Researcher: The surface this nanobody covers is mostly loops, with a little strand, on a DUF1573 domain-containing protein from Hymenobacteraceae.

The target, possibly one domain of that protein, is: MKKVILSFAFAALIAGGAVAQEKPKATAPQEQATNGPALTFEEKEFNFGDITQGDVVEHTFKFKNTGTQPLVIERVDVTCGCTTPAWSKEPIMPGKTGYVTAKFNSAGKLGQQKKAITVHSNAADGAKYVYIVTNIKEKTTASAAKN

The starting binder is: QWQLVESGGGLVQAGGSLRLSCTASGFTLSDYINGWYRQTAGNEREWVAWILGGGRTNYADSVKGRFTISRDNAKNTVYLQMNSLKPEDTAVYYCAALALRRSPYPPLQYWGQGTPVTVSS

Folding the sequences together gives this model.
């Protein structure tokens, strides 16, 4: 890695104008090879199942850079203040993995919930989405449990 | 002639500041993810900061709030302003240009030769 500069400087001295580009002919079409950066989640939805109102739950989605160039996450958007994201901040090199974590606070909510987490990156194919799903139950008391 | 040349390293006391510069020739920096990395003896290079063509930035937790990356497109130069320096910041600092240049081949990366920074206690 540290010797790249010497190689390019030497090449520039030789050619002058003829850039020694990567071969223009791409490798034969391969379904996994994406031109540029590519952010790929295998898990696109996580279901917490039933939780009790007031619970704070957390899930981490792993992704891989399935492209040919470095990938950076620029920001992560969530649909409400009830969800707090965290994510890999460094560039993710081709073939390496990163993460997006969603922490969900169920206070003040009931019933079925599906929350989108939108991951914005420099990937050529645009933003990616993952979802957390849950069903929020009321807190119960002994009298309520009679039902 | 594709080059990245770093400058601005040196010896500084803890609490001090340095400004590193990295000038590209042969290509346009803003077409790449511009980054700073650092390396101590016997360790892998550690990512420090990046800046994108649109100006968006990010930092490693260890330097956030103390270091600022910026770019002057007219000078084709990226900077790292390092404030409140600590002995742990002692390293050789490398400028990098990482980007989408060719597919499906391995990514091209351009690296400077490095500029040493020593922070004395």
């Amino acid at each position: 890695m540290k010797k790249v500069i010497l190689s390019f400087a030497f090449a520039a001295l030789i050619a002058g104008g003829a850039v020694a580009q990567e071969k223009p002919k791409a490798t034969a079409p391969q379904e996994q090879a994406t031109n540029g950066p590519a952010l790929t989640f295998e898990e696109k939805e996580f279901n917490f199942g039933d939780i009790t109102q007031g619970d704070v739950v957390e899930h981490t989605f792993k992704f891989k850079n399935t492209g040919t160039q470095p990938l950076v996450i620029e920001r992560v958007d969530v649909t409400c203040g009830c969800t707090t994201p965290a994510w890999s901040k460094e560039p993710i090199m081709p073939g390496k993995t990163g993460y997006v974590t969603a922490k969900f606070n169920s206070a003040g909510k009931l019933g079925q919930q599906k929350k989108a987490i939108t991951v914005h990156s420099n990937a050529a194919d645009g933003a990616k989405y993952v979802y957390i799903v849950t069903n929020i139950k009321e807190k119960t008391t002994a009298s309520a449990a009679k039902n | 002639q594709w080059q990245l040349v770093e400058s601005g390293g040196g010896l500084v006391q803890a609490g001090g500041s340095l400004r590193l510069s990295c000038t590209a020739s042969g290509f346009t920096l803003s077409d790449y993810i511009n980054g700073w990395y650092r390396q101590t003896a016997g360790n892998e290079r550690e990512w420090v900061a990046w800046i994108l063509g649109g100006g968006r930035t990010n930092y490693a937790d260890s330097v956030k709030g103390r270091f600022t990356i910026s770019r002057d497109n007219a000078k084709n130069t990226v900077y790292l302003q390092m404030n409140s320096l600590k002995p742990e910041d002692t390293a050789v600092y490398y400028c990098a240009a990482l980007a989408l240049r060719r597919s499906p081949y391995p990514p091209l990366q351009y690296w400077g030769q490095g500029t040493p920074v020593t922070v004395s206690s």

Modeller: All structures and binding outcomes here are computed, not measured, and numbering runs sequentially along each chain, without an antibody scheme. Initially, the binder's framework Trp47 lies against target Lys89, Glu90 and Pro91. CDR2 covers target Val72 and Glu74, while CDR3 reaches Gln69, Pro70 and Met93.

Researcher: How would tyrosine in place of Arg102 and phenylalanine in place of Gln109, both in CDR3, change the binder's engagement?

Modeller: They weaken predicted engagement, so the start remains the working design. Arg102 grazes target Thr68 and Gln69, and Gln109 rests on target Met93. The doubly aromatic variant cannot be placed reliably, and neither mutation can be blamed alone.

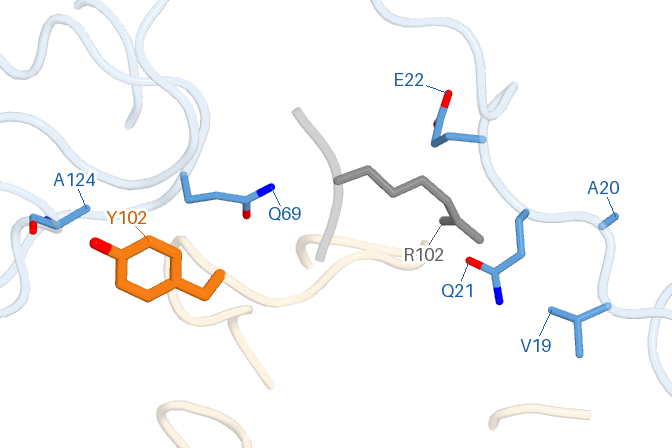
Tyrosine (orange) in place of Arg102 (gray), overlaid on the earlier pose, with target residues including Gln69 and Ala124 in blue. Here and below, any dashes link polar atoms that lie close in one sampled model; some don't hold up in repeat predictions, and the text doesn't count them.

Researcher: Tell me if leucine in place of Gln109 compromises binding.

Modeller: Yes, predicted binding is severely compromised. Leucine might seem a natural partner for target Met93, yet no dependable pose emerges. I infer that this position prefers a polar side chain.

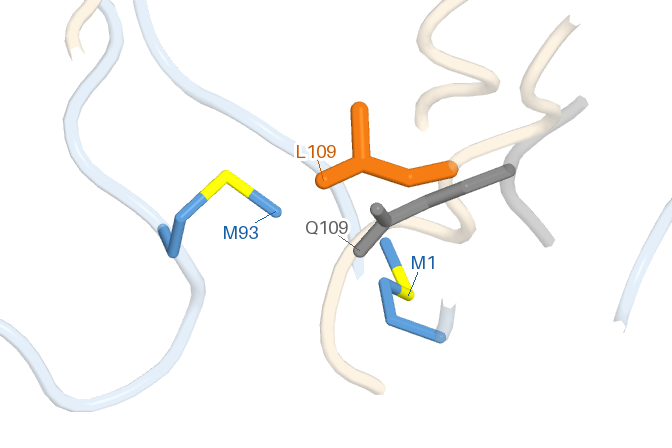
Leucine in place of Gln109, overlaid on the earlier pose, with target Met1 and Met93.

Researcher: Does valine in place of Ile33, with isoleucine in place of Leu100, help or hurt?

Modeller: It hurts badly in the prediction. Ile33 in CDR1 skims target Pro70, Val72 and Asn122, while the backbone of Leu100 in CDR3 hydrogen-bonds to target Gln69. Both mutations are conservative, and with the variant's placement uncertain, contacts don't explain the loss.

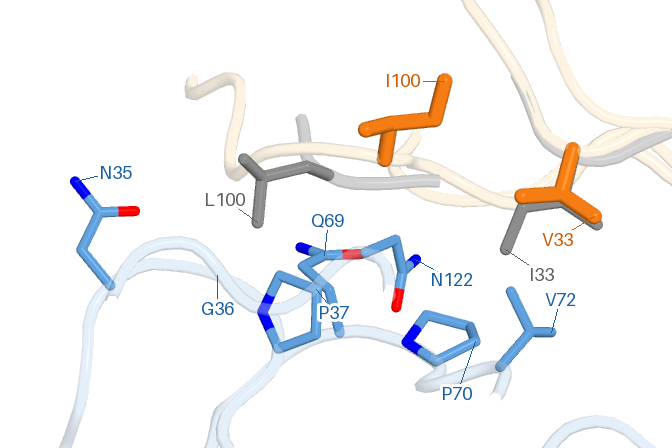
Valine in place of Ile33 and isoleucine in place of Leu100, overlaid near target Gln69, Pro70 and Val72.

Researcher: Could you help me understand how lysine in place of Arg56 and alanine in place of Leu98 affect recognition?

Modeller: Modelled recognition suffers greatly, with no trustworthy pose. Arg56 in CDR2 forms a salt bridge with target Glu74, though near the like-charged Arg75, and Leu98 in CDR3 leans on target Pro70. Lysine keeps the charge while alanine sheds hydrophobic surface, but their effects aren't separated.

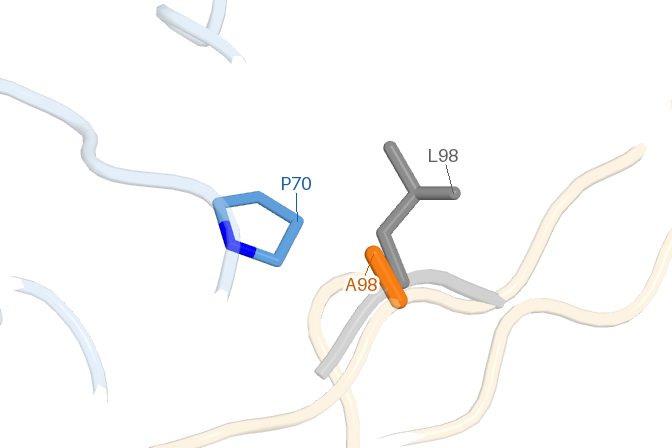
Alanine in place of Leu98, overlaid on the earlier pose beside target Pro70.

Researcher: Is glutamate in place of Gln109 likely to strengthen binding?

Modeller: Yes, the prediction improves, and this becomes the working design. Glutamate only brushes target Met93, where glutamine sits snugly, but the binder shifts. Its Ile33 settles against target Pro70, Arg102 hydrogen-bonds to target Asn35, and Leu108 meets target Pro94. The benefit plausibly comes from these contacts elsewhere.

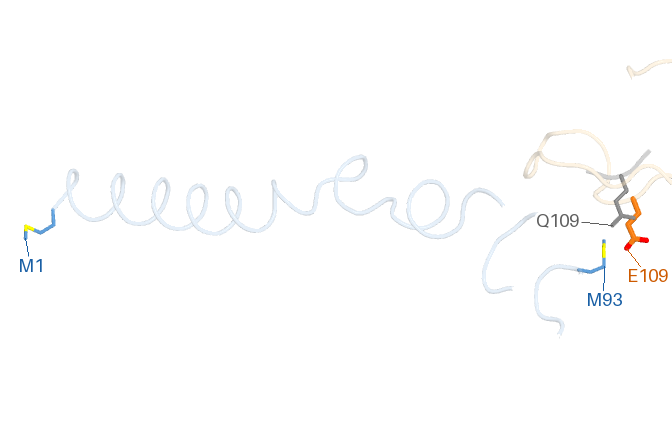
Glutamate in place of Gln109, with target Met1 and Met93.

Researcher: How would glutamine in place of Trp50, in CDR2, change engagement?

Modeller: It sharply weakens predicted engagement. Trp50 spans target Val72 and Pro91 and hydrogen-bonds to the backbone of target Lys89. The variant finds no convincing pose. Glutamine can also donate a hydrogen bond, so the broad ring is probably what is missed.

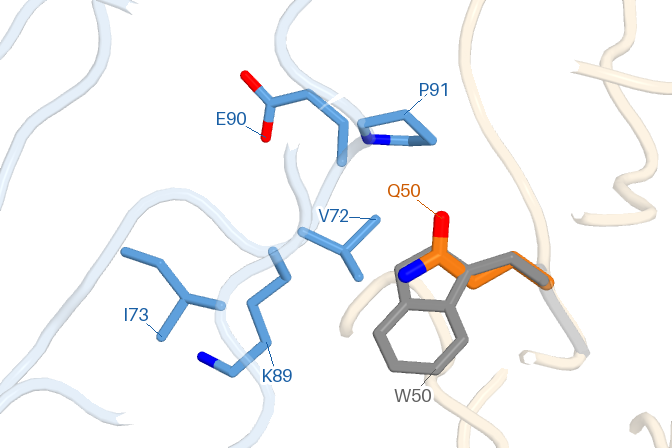
Glutamine in place of Trp50, overlaid near target Val72, Lys89 and Pro91.

Researcher: Tell me if phenylalanine in place of Leu52, with glutamine in place of Glu109, compromises binding.

Modeller: Yes, computed binding falls steeply, leaving the pose unresolved. Leu52 in CDR2 fits against target Val72 and Glu74, where a ring may be too bulky. However, this round also undoes the helpful glutamate near target Met93, so phenylalanine's share is unclear.

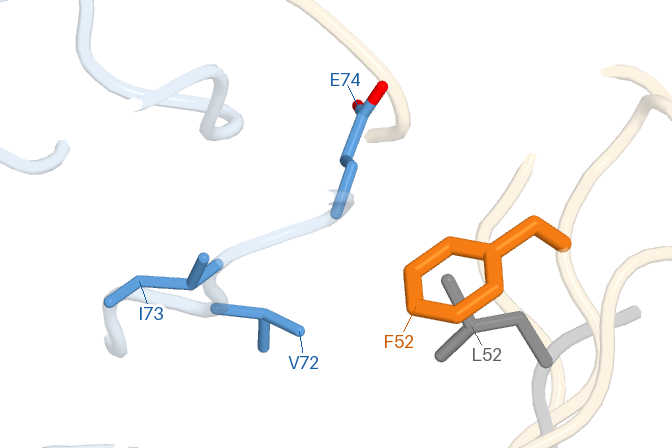
Phenylalanine in place of Leu52, with target Val72, Ile73 and Glu74.

Researcher: Does methionine in place of Ile33 help or hurt?

Modeller: It hurts predicted binding. Isoleucine contacts target Pro70, whereas the longer methionine reaches Pro91 in a shifted pose. Binder Arg102 meets target Gly36 but loses its hydrogen bond to Asn35, Leu52 leaves target Val72, and Leu108 leaves target Pro94. Isoleucine's shape seems to seat the binder better.

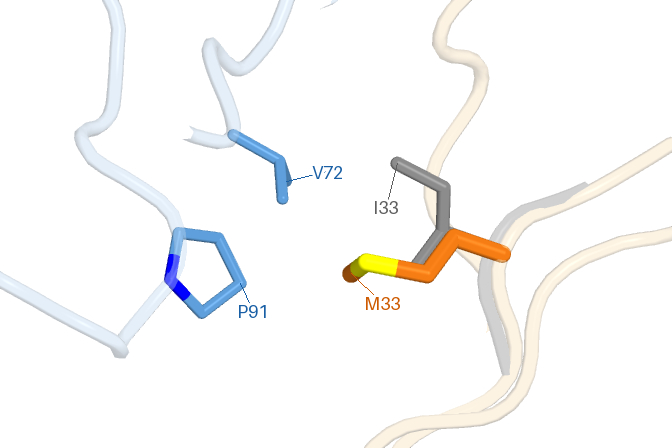
Methionine in place of Ile33, with target Val72 and Pro91 and the old binder overlaid on the new pose.

Researcher: What happens to recognition with lysine in place of Arg56 and phenylalanine in place of Leu98?

Modeller: Predicted recognition suffers heavily. In the working design, Arg56 lies against target Glu74, and Leu98 against target Pro70 and Pro91. No reliable pose shows what replaces those contacts. The ring might crowd the prolines, but lysine could also contribute.

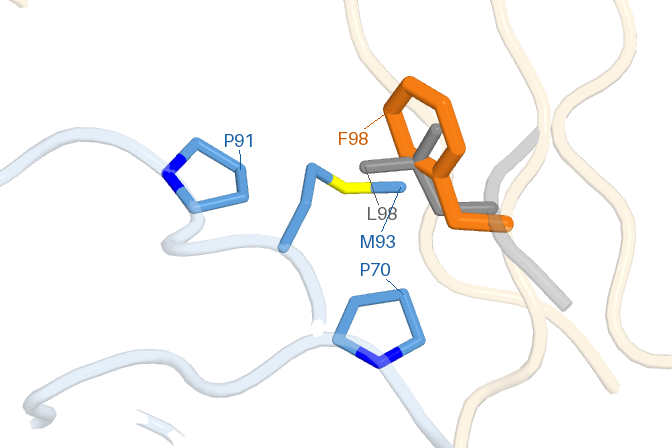
Phenylalanine in place of Leu98, overlaid near target Pro70, Pro91 and Met93.

Researcher: Is valine in place of Arg56, with proline in place of Arg102, likely to strengthen binding?

Modeller: Yes, stronger binding is expected, and both join Glu109 in the working design. Val56 gives up target Glu74 and has no consistent partner. Pro102 loses arginine's hydrogen bond to target Asn35 but nestles against Asn35 and Gln69. The pose moves, and the backbone of binder Ala99 gains a hydrogen bond to target Gln69. Proline may stiffen CDR3 usefully, though the credit belongs to the pair.

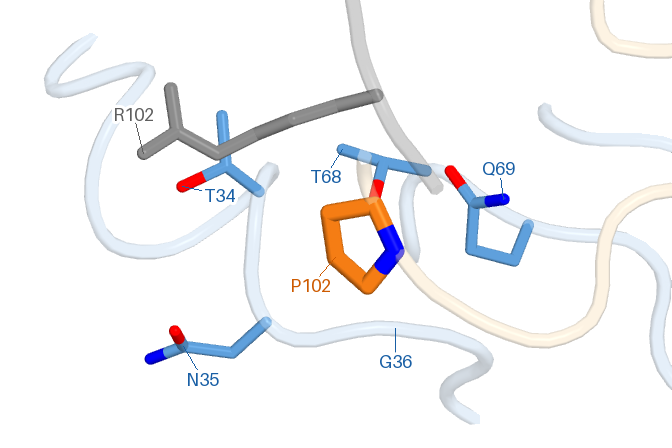
Proline in place of Arg102, with target Asn35 and Gln69 and the old binder overlaid on the new pose.

Researcher: How would isoleucine in place of Leu52 and aspartate in place of Leu98 change engagement?

Modeller: They greatly weaken modelled engagement, and no credible pose remains. One mutation alters the branching against target Val72 and Glu74, and the other brings charge to target Pro70 and Pro91. Either could matter.

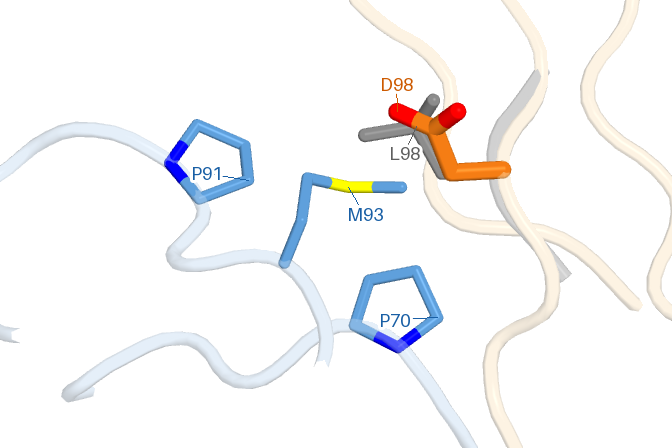
Aspartate in place of Leu98, overlaid near target Pro70, Pro91 and Met93.

Researcher: Tell me if aspartate in place of Leu98 compromises binding by itself.

Modeller: Yes, predicted binding drops drastically, again without a clear placement. The rings of target Pro70 and Pro91 offer leucine a nonpolar surface, which probably cannot compensate a carboxylate for losing its surrounding water.

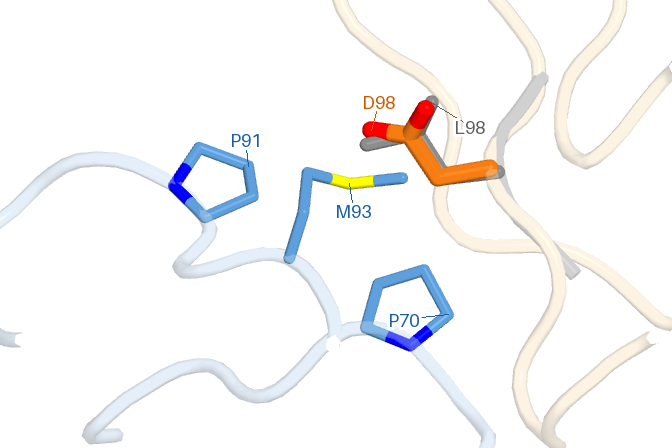
Aspartate in place of Leu98, on the earlier pose with target Pro70, Pro91 and Met93.

Researcher: Does alanine in place of Leu98, with tyrosine in place of Arg101, help or hurt?

Modeller: It hurts computed binding badly, and the pose is uncertain. Alanine is probably too short to cover the two target prolines. Arg101 hydrogen-bonds to target Gln69 through its backbone, which tyrosine could in principle do too, but this round isolates neither mutation.

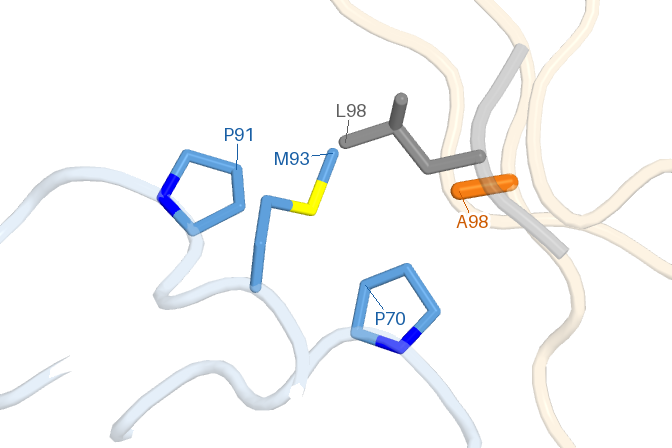
Alanine in place of Leu98, with target Pro70, Pro91 and Met93.

Researcher: I wonder how isoleucine in place of Asn58, in CDR2, affects recognition.

Modeller: Recognition suffers severely in the prediction. Asn58 makes only glancing contact with target Ile73, Trp87 and Lys89, and the variant has no dependable pose. Such light contacts don't explain so large an effect.

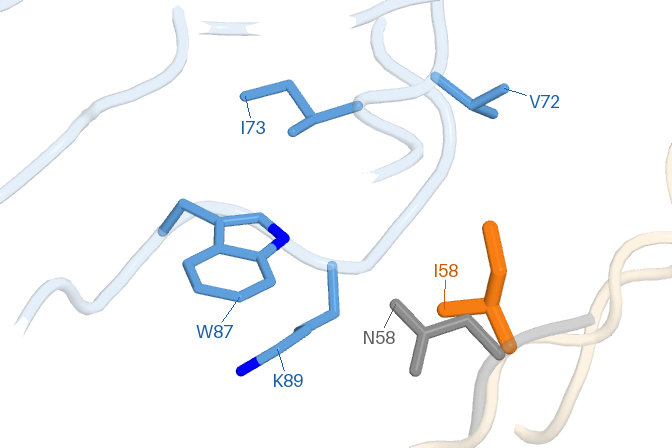
Isoleucine in place of Asn58, overlaid near target Ile73, Trp87 and Lys89.

Researcher: Is methionine in place of Asn58 likely to strengthen binding?

Modeller: No, it is predicted to weaken it greatly, again without a settled pose. Branched and flexible hydrophobic residues both fare poorly beside target Ile73, Trp87 and Lys89, suggesting that asparagine's small size or polarity matters.

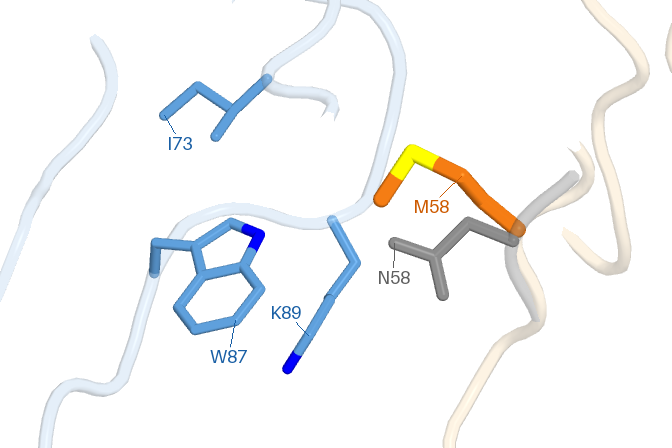
Methionine in place of Asn58, overlaid near target Ile73, Trp87 and Lys89.

Researcher: How would arginine in place of Leu52 change engagement?

Modeller: Predicted engagement is far weaker. Arginine forms a salt bridge with target Glu74, but leucine's close fit against Val72 and Glu74 goes. The binder shifts, and its Ala99 loses the backbone hydrogen bond to target Gln69. The charge pair apparently cannot repay those losses.

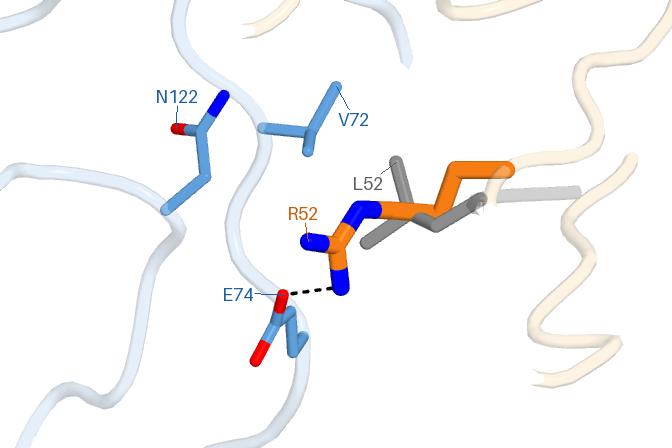
Arginine in place of Leu52, with target Val72, Glu74 and Asn122.

Researcher: Tell me if isoleucine in place of Leu52, with histidine in place of Leu98, compromises binding.

Modeller: Yes, modelled binding is much poorer. Ile52 keeps target Glu74 but loses Val72, and His98 keeps target Pro70 but loses Pro91. As the pose shifts, binder Asn58 meets target Lys89, and Pro102 trades target Gln69 for Pro37 and Ala124. Binder Ile33 leaves target Pro70, and Ala99 loses its bond to target Gln69. The new contacts seem a poor exchange.

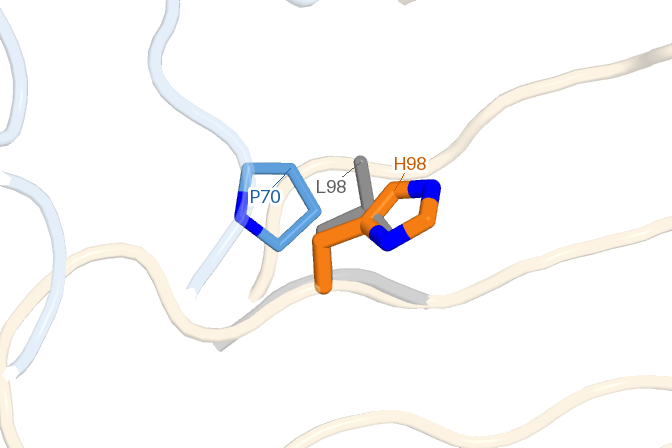
Histidine in place of Leu98, with target Pro70 and the old binder overlaid on the new pose.

Researcher: Which design ranks highest overall?

Modeller: The one with valine in place of Arg56, proline in place of Arg102 and glutamate in place of Gln109. Its predicted binding is far better than the start's, with moderate confidence in the interface.

Its sequence is: QWQLVESGGGLVQAGGSLRLSCTASGFTLSDYINGWYRQTAGNEREWVAWILGGGVTNYADSVKGRFTISRDNAKNTVYLQMNSLKPEDTAVYYCAALALRPSPYPPLEYWGQGTPVTVSS

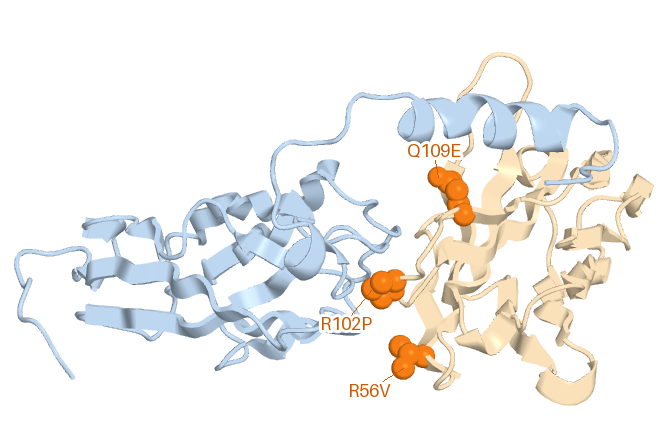
The whole final complex, with the target pale blue, the binder pale orange and the side chains that differ from the start as orange spheres.

Researcher: What does this target want from a binder?

Modeller: The predictions favor nonpolar cover over target Pro70, Val72 and Pro91, supplied by the binder's aromatic Trp47 and Trp50 and aliphatic Ile33, Leu52 and Leu98. They also favor a CDR3 that offers target Gln69 backbone hydrogen bonds from Ala99 and Arg101, and lays Leu108 against target Met93 and Pro94. Glutamate is preferred at binder position 109, and Val56 and Pro102 are favored as a pair.

They argue against arginine at binder position 52, aspartate at 98, glutamine at 50, methionine at 33, and hydrophobic replacements at 58 or 109. Even a lightly touching position can be sensitive, and a new salt bridge need not outweigh a good nonpolar fit.